Client: The target is a ribosomal protein eL8/eL30/eS12/Gadd45 domain-containing protein from Bacillota.

Target sequence: MINQTTKILQLLGLIRRAGQLVTGEGDVIKAMQQQQTRLVFLAADAGAATQKKFRDKANTYQVTLCEDFTRLELSQALGQSRSSVAITQAGFTKKLLQLLEQTN

Starting nanobody, numbered sequentially along the chain: QVQLVESGGGVVQPGRSLRLSCAASGFTLSRYNIGWYRQAPGKQRELVARIITQIDDTNYADSVKGRFTISRDNSKNTMYLQMNSLKPEDTAVYYCAAFSHNYRRNSYEHWGQGTQVTVSS

Structure prediction before any mutation:
Amino acid sequence: MINQTTKILQLLGLIRRAGQLVTGEGDVIKAMQQQQTRLVFLAADAGAATQKKFRDKANTYQVTLCEDFTRLELSQALGQSRSSVAITQAGFTKKLLQLLEQTN
Amino acid sequence: QVQLVESGGGVVQPGRSLRLSCAASGFTLSRYNIGWYRQAPGKQRELVARIITQIDDTNYADSVKGRFTISRDNSKNTMYLQMNSLKPEDTAVYYCAAFSHNYRRNSYEHWGQGTQVTVSS
């Protein structure tokens, strides 16, 4: 049985292959500022300054921020070394939020 | 001060209805995912009804589906649980809860103190 954490990470890989996310701290922050994303993942083990920056931006632009996954988990799901990801497609955002609520 | 306060519990006969209310103060309820939970004596707390407010997606426990309805009034910063066709097995302490839209360790979650619902003849 695949748990919800595994389903979320597998879906991130699919979303990347579909071209419906952006990565890289600058591009993710830009996506929030330009209202191109409603859901961002930040590595749970990001440094405190980076955490504060992302939390402040997410609050300002009303973007949901998920910090449940480590840099290693996100990088493995995306197939490259990354610590932040912005989802840019509404349907995938809805599915991810449904899965995230099931892990609560 | 952040607070959730339940009201509307009581003792009712089987088949009757109750409406629970949960007023939030110190924070804006519409910025949280919301739900009702219950705990019967000797049992673990269980989900009754939940709204993922970001996408307006509602979920119910199978045991209450079709009988209970969760709702909210953002202008009053209040959530509700309408409980129809009550059964003795619905007897429990009912809690409202709000969970921050952000998903992280130690993210904000707020719980009410609980209100007793007793269904007996």

Consultant: Every structure and binding outcome here is computed rather than measured.

Client: What happens in the first round, with N to Y at position 33 of the binder?

Consultant: The swap is predicted to weaken binding. N33, in CDR1, rests against target E101 and hydrogen bonds to it. With tyrosine, the nanobody cannot be placed reliably on the target, so it is only an inference that the ring is too large for this spot.

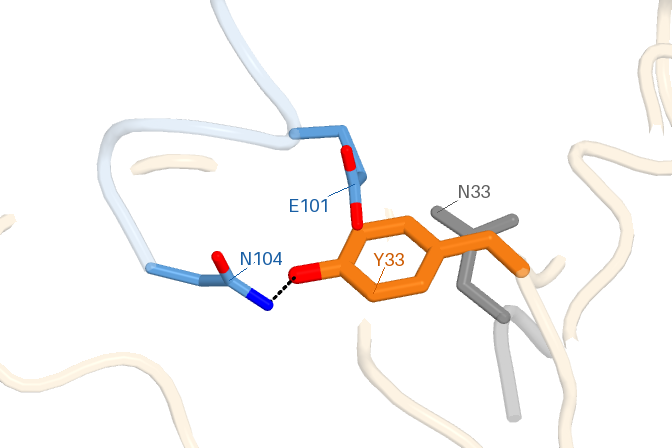
N to Y at position 33 near target E101 and N104, with the old side chain gray, the new one orange and target residues blue. The close-ups each come from a single predicted structure, whose polar contacts are dashed; the text goes by what most predictions agree on, which may be fewer bonds.

Client: And R to Y at position 50?

Consultant: It ranks worse than the start. R50, in CDR2, donates a hydrogen bond to the backbone of target E101. A rigid ring may not reproduce arginine's flexible reach, but the variant's position is too uncertain to tell.

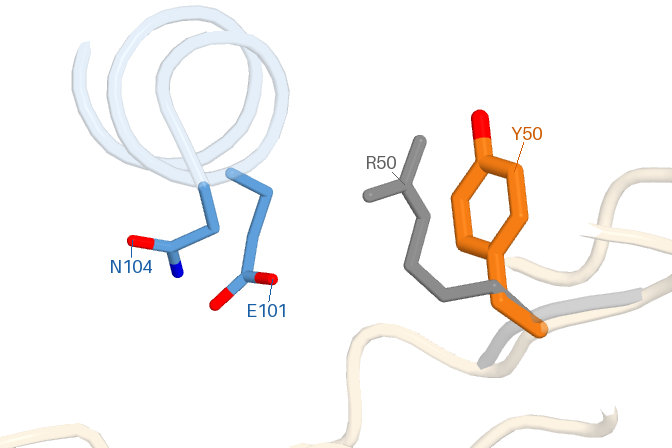
R to Y at position 50, overlaid on the earlier design's pose, with target E101 and N104.

Client: How about R to W at position 31?

Consultant: That is inferior by the score. R31, in CDR1, hydrogen bonds to N59 on a target helix. The tryptophan variant has no dependable binding geometry, so trouble accommodating its bulk is just a possibility.

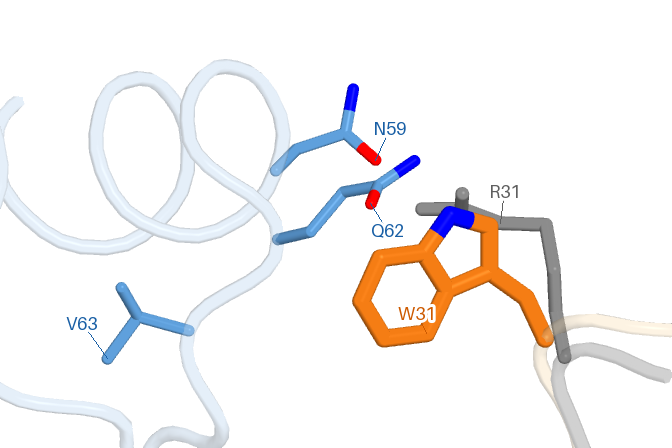
R to W at position 31, with target N59, Q62 and V63.

Client: What about R to Y at position 31?

Consultant: This too is predicted to be deleterious. Again no trustworthy arrangement shows what replaces the bond to target N59. Both results suggest that aromatic rings suit this position poorly. The starting design remains the template, meaning the best so far, on which each swap is made.

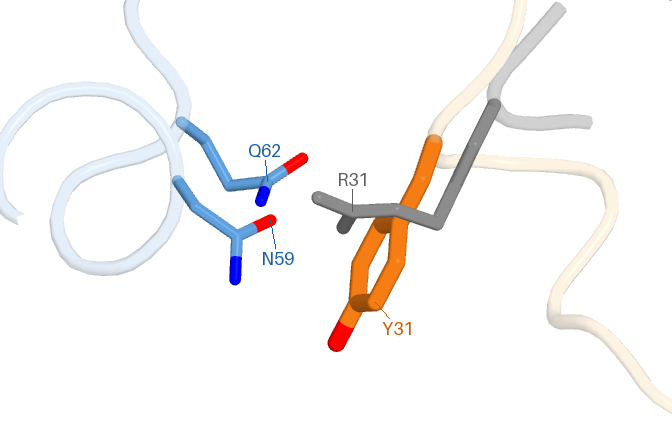
R to Y at position 31, with target N59 and Q62.

Client: What does S to R at position 107 do?

Consultant: The modelled interface improves greatly, and this becomes the template. S107, in CDR3, has no consistent contact with the target, whereas arginine forms a salt bridge with target E101. Its length and positive charge probably let it engage a carboxylate that serine cannot reach.

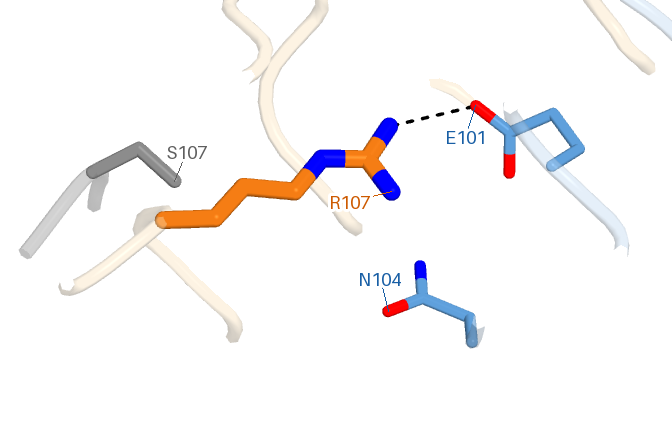
S to R at position 107, with target E101 and N104.

Client: How does R to Y at position 104 fare?

Consultant: It ranks worse than the new template. Binder R104, in CDR3, lies against target R55 and E67, and its backbone hydrogen bonds to target D68. Tyrosine keeps only the E67 contact. Removing a positive charge beside R55 might look attractive, but the lost contacts and the attraction to acidic E67 apparently matter more.

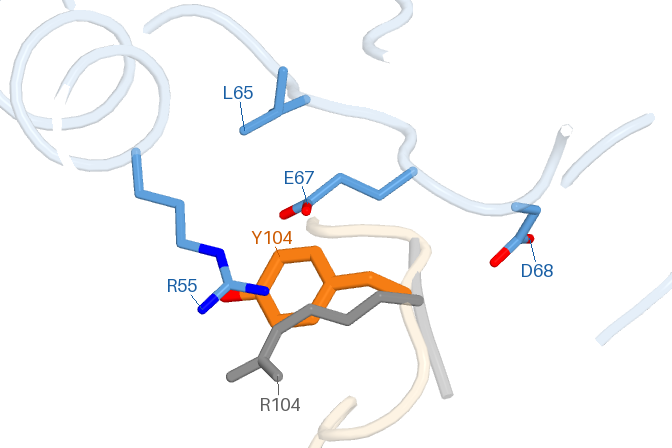
R to Y at position 104, with target R55, L65, E67 and D68.

Client: And the round with Q to D at position 54?

Consultant: It is predicted to weaken binding sharply. Q54, in CDR2, hydrogen bonds to target T64, sits against target L97 and bonds through its backbone to target R38. Aspartate retains only the T64 bond. Binder I52 and D57 gain contacts with target L97 and K94, respectively, without making up the loss. The site seems to prefer a longer, neutral amide to a short acid.

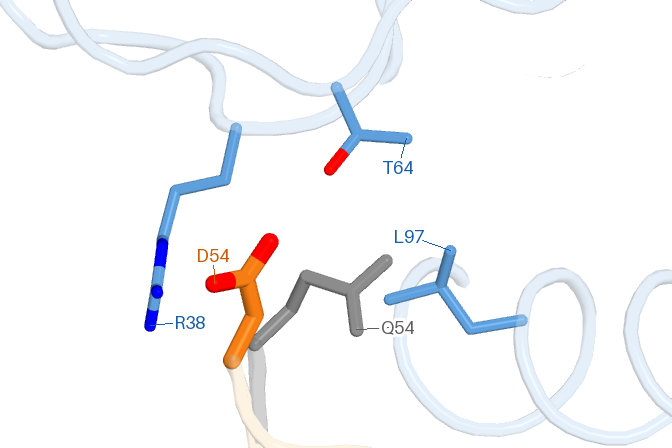
Q to D at position 54, with target R38, T64 and L97.

Client: What comes of H to Y at position 101?

Consultant: The modelled interface deteriorates markedly. Binder H101, in CDR3, only grazes target T64 and L65, and tyrosine grazes T64 alone. So small a difference does not explain the drop, though the larger ring may crowd the loop.

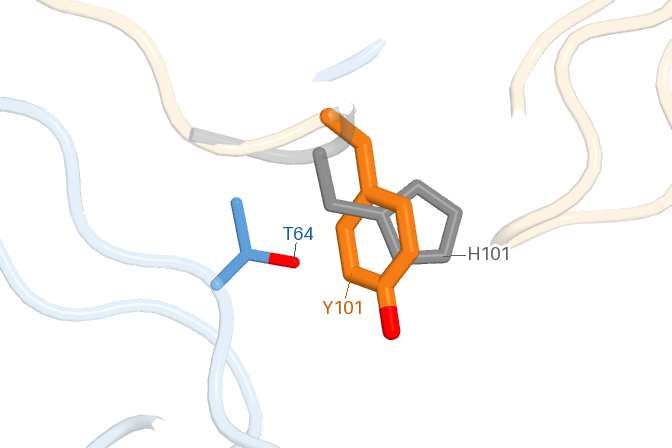
H to Y at position 101, with target T64.

Client: And F to I at position 99?

Consultant: That is far inferior by the score. Neither side chain at this CDR3 position keeps up any contact with the target, so the contacts offer no explanation. An effect of the branched isoleucine on loop shape is conceivable.

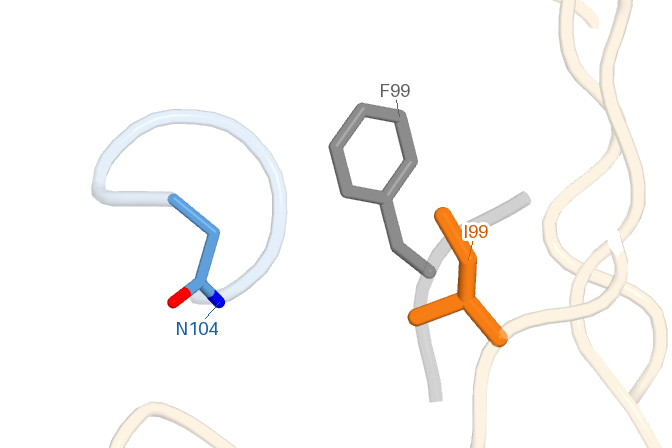
F to I at position 99, with target N104.

Client: What about R to G at position 31?

Consultant: The swap is predicted to be neutral, and the template keeps its arginine. In this template R31 merely brushes target N59 and Q62, and glycine makes no lasting contact. The side chain thus appears dispensable here, which suggests that the earlier aromatic swaps suffer from what they add, although they sit on a different template.

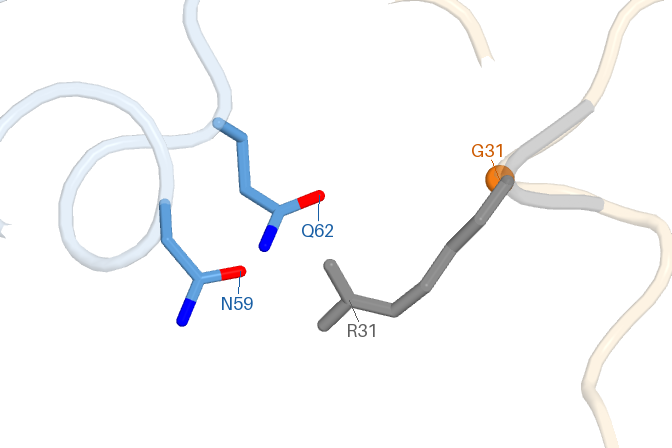
R to G at position 31, with target N59 and Q62.

Client: How does F to R at position 99 turn out?

Consultant: It is predicted to strengthen binding and is carried forward. Where phenylalanine has no regular partner, arginine lightly touches target E101 and N104, and binder I52 gains a contact with target L97. More positive charge near E101 plausibly helps, though the direct contacts are faint in this model.

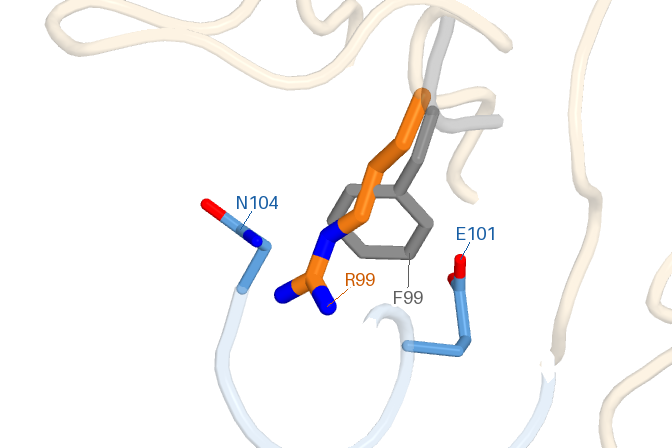
F to R at position 99, with target E101 and N104.

Client: And H to A at position 101?

Consultant: This ranks better and joins the template. Alanine, like histidine, only skims target T64. The gains appear at binder Q54, which now leans on target R38 and hydrogen bonds to the backbones of target R38 and Q62. Taken with the tyrosine result, this suggests that a small residue here lets neighbouring parts of the binder settle closer.

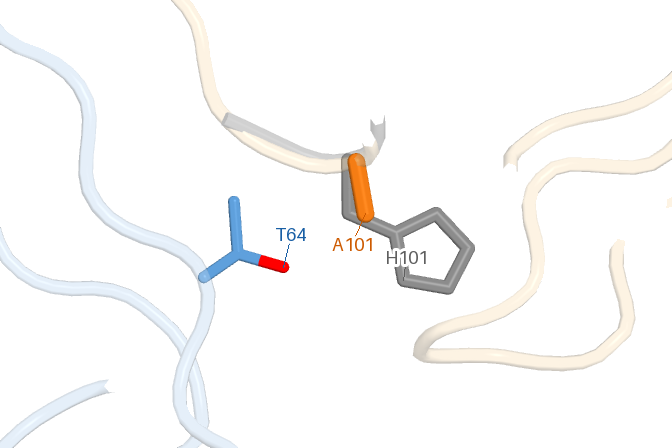
H to A at position 101, with target T64.

Client: What happens with R to S at position 107 on this template?

Consultant: The reversal is predicted to be strongly deleterious. R107 forms a salt bridge with target E101 and rests on target N104, and serine does neither. Even with binder R99 present, this arginine does not appear redundant.

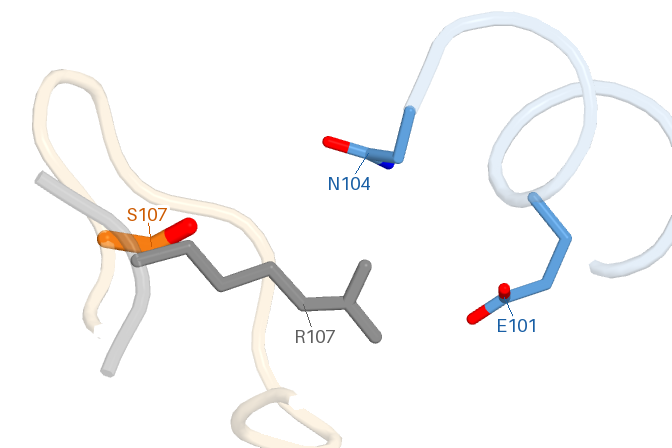
R to S at position 107, with target E101 and N104.

Client: What about R to E at position 99?

Consultant: It ranks far worse. In the current template, R99 makes a salt bridge with target E101 and a hydrogen bond to the backbone of target N104. Glutamate instead puts a negative charge beside E101, and repulsion is the likely cost. Nearby contacts shift too: binder R50 gains bonds to E101, while binder N33 loses its packing there, and binder Y103 trades contact with target N104 for target L97.

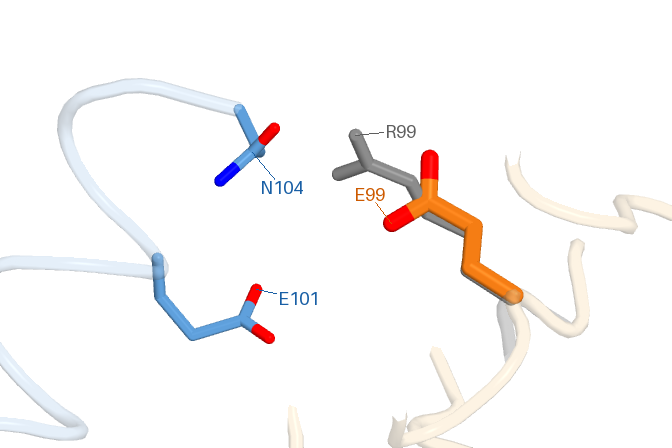
R to E at position 99, with target E101 and N104.

Client: How does the round with N to I at position 102 go?

Consultant: The modelled interface deteriorates badly. N102, in CDR3, lies against L65 on a target strand and hydrogen bonds to its backbone. Isoleucine touches target L65 and R55, but its side chain cannot hydrogen bond. Binder A101 picks up a backbone bond to L65, while binder D57 loses its salt bridge with target K94. The strand's backbone seems to want a polar side chain here.

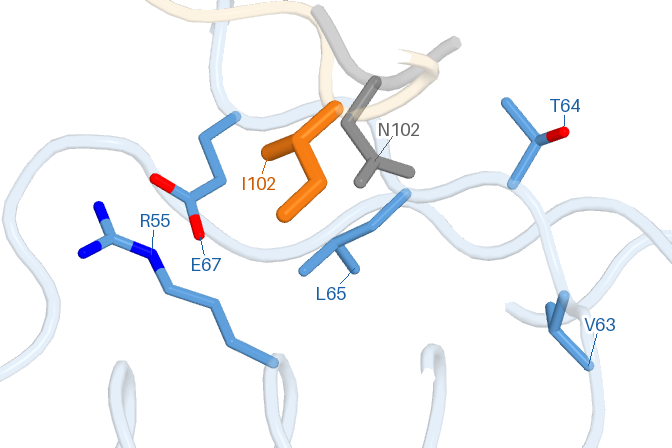
N to I at position 102, with target R55, V63, T64, L65 and E67.

Client: And I to W at position 55?

Consultant: It is predicted to weaken binding substantially. I55, in CDR2, nestles against K94 and L97 on a target helix. Tryptophan spreads over target R38, A90, T93 and K94 but leaves L97, and the salt bridge from binder D57 to K94 disappears. Touching more residues seems a poor exchange for a compact hydrophobic fit.

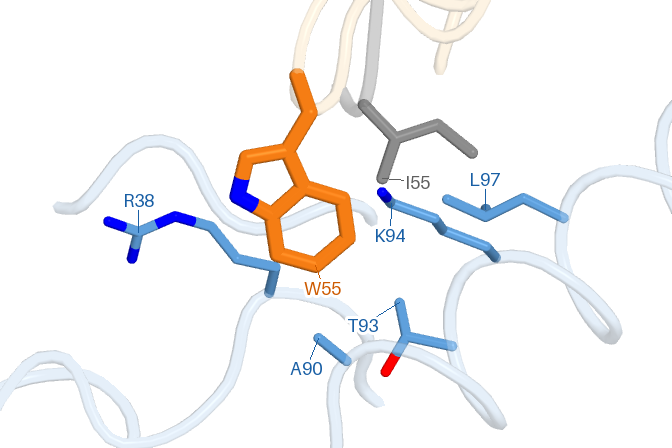
I to W at position 55, with target R38, A90, T93, K94 and L97.

Client: Which design is best overall?

Consultant: The one carrying F to R at position 99, H to A at position 101 and S to R at position 107. It ranks far better than the start, and its interface is predicted with confidence.

Final sequence: QVQLVESGGGVVQPGRSLRLSCAASGFTLSRYNIGWYRQAPGKQRELVARIITQIDDTNYADSVKGRFTISRDNSKNTMYLQMNSLKPEDTAVYYCAARSANYRRNRYEHWGQGTQVTVSS

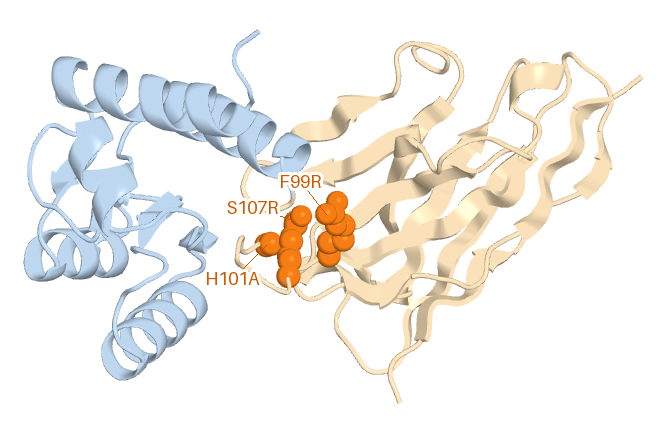
The whole final complex, with the target pale blue, the binder pale orange and side chains that differ from the start as orange spheres.

Client: So what does this target want from a binder?

Consultant: The predictions favor long, positive side chains around target E101. Binder R99 and R107 both form salt bridges with it, and the small amide of N33 adds a hydrogen bond.

Along the target strand, they favor a small residue at binder position 101, a hydrogen-bonding asparagine at 102 and an arginine at 104 to pair with target E67. Binder Y103 bonds backbone to backbone with target L65 and E67 and lies against target T64, C66, L100, E101 and N104. It looks central, though no swap tests it.

In CDR2, they favor a neutral glutamine at 54 and a compact hydrophobic residue at 55, which join binder I52 in covering target L97, while binder D57 pairs with target K94.

The predictions argue against acids at binder positions 54 and 99, isoleucine at 99 and 102, serine at 107, and the large aromatics tried at 31, 33, 50, 55, 101 and 104.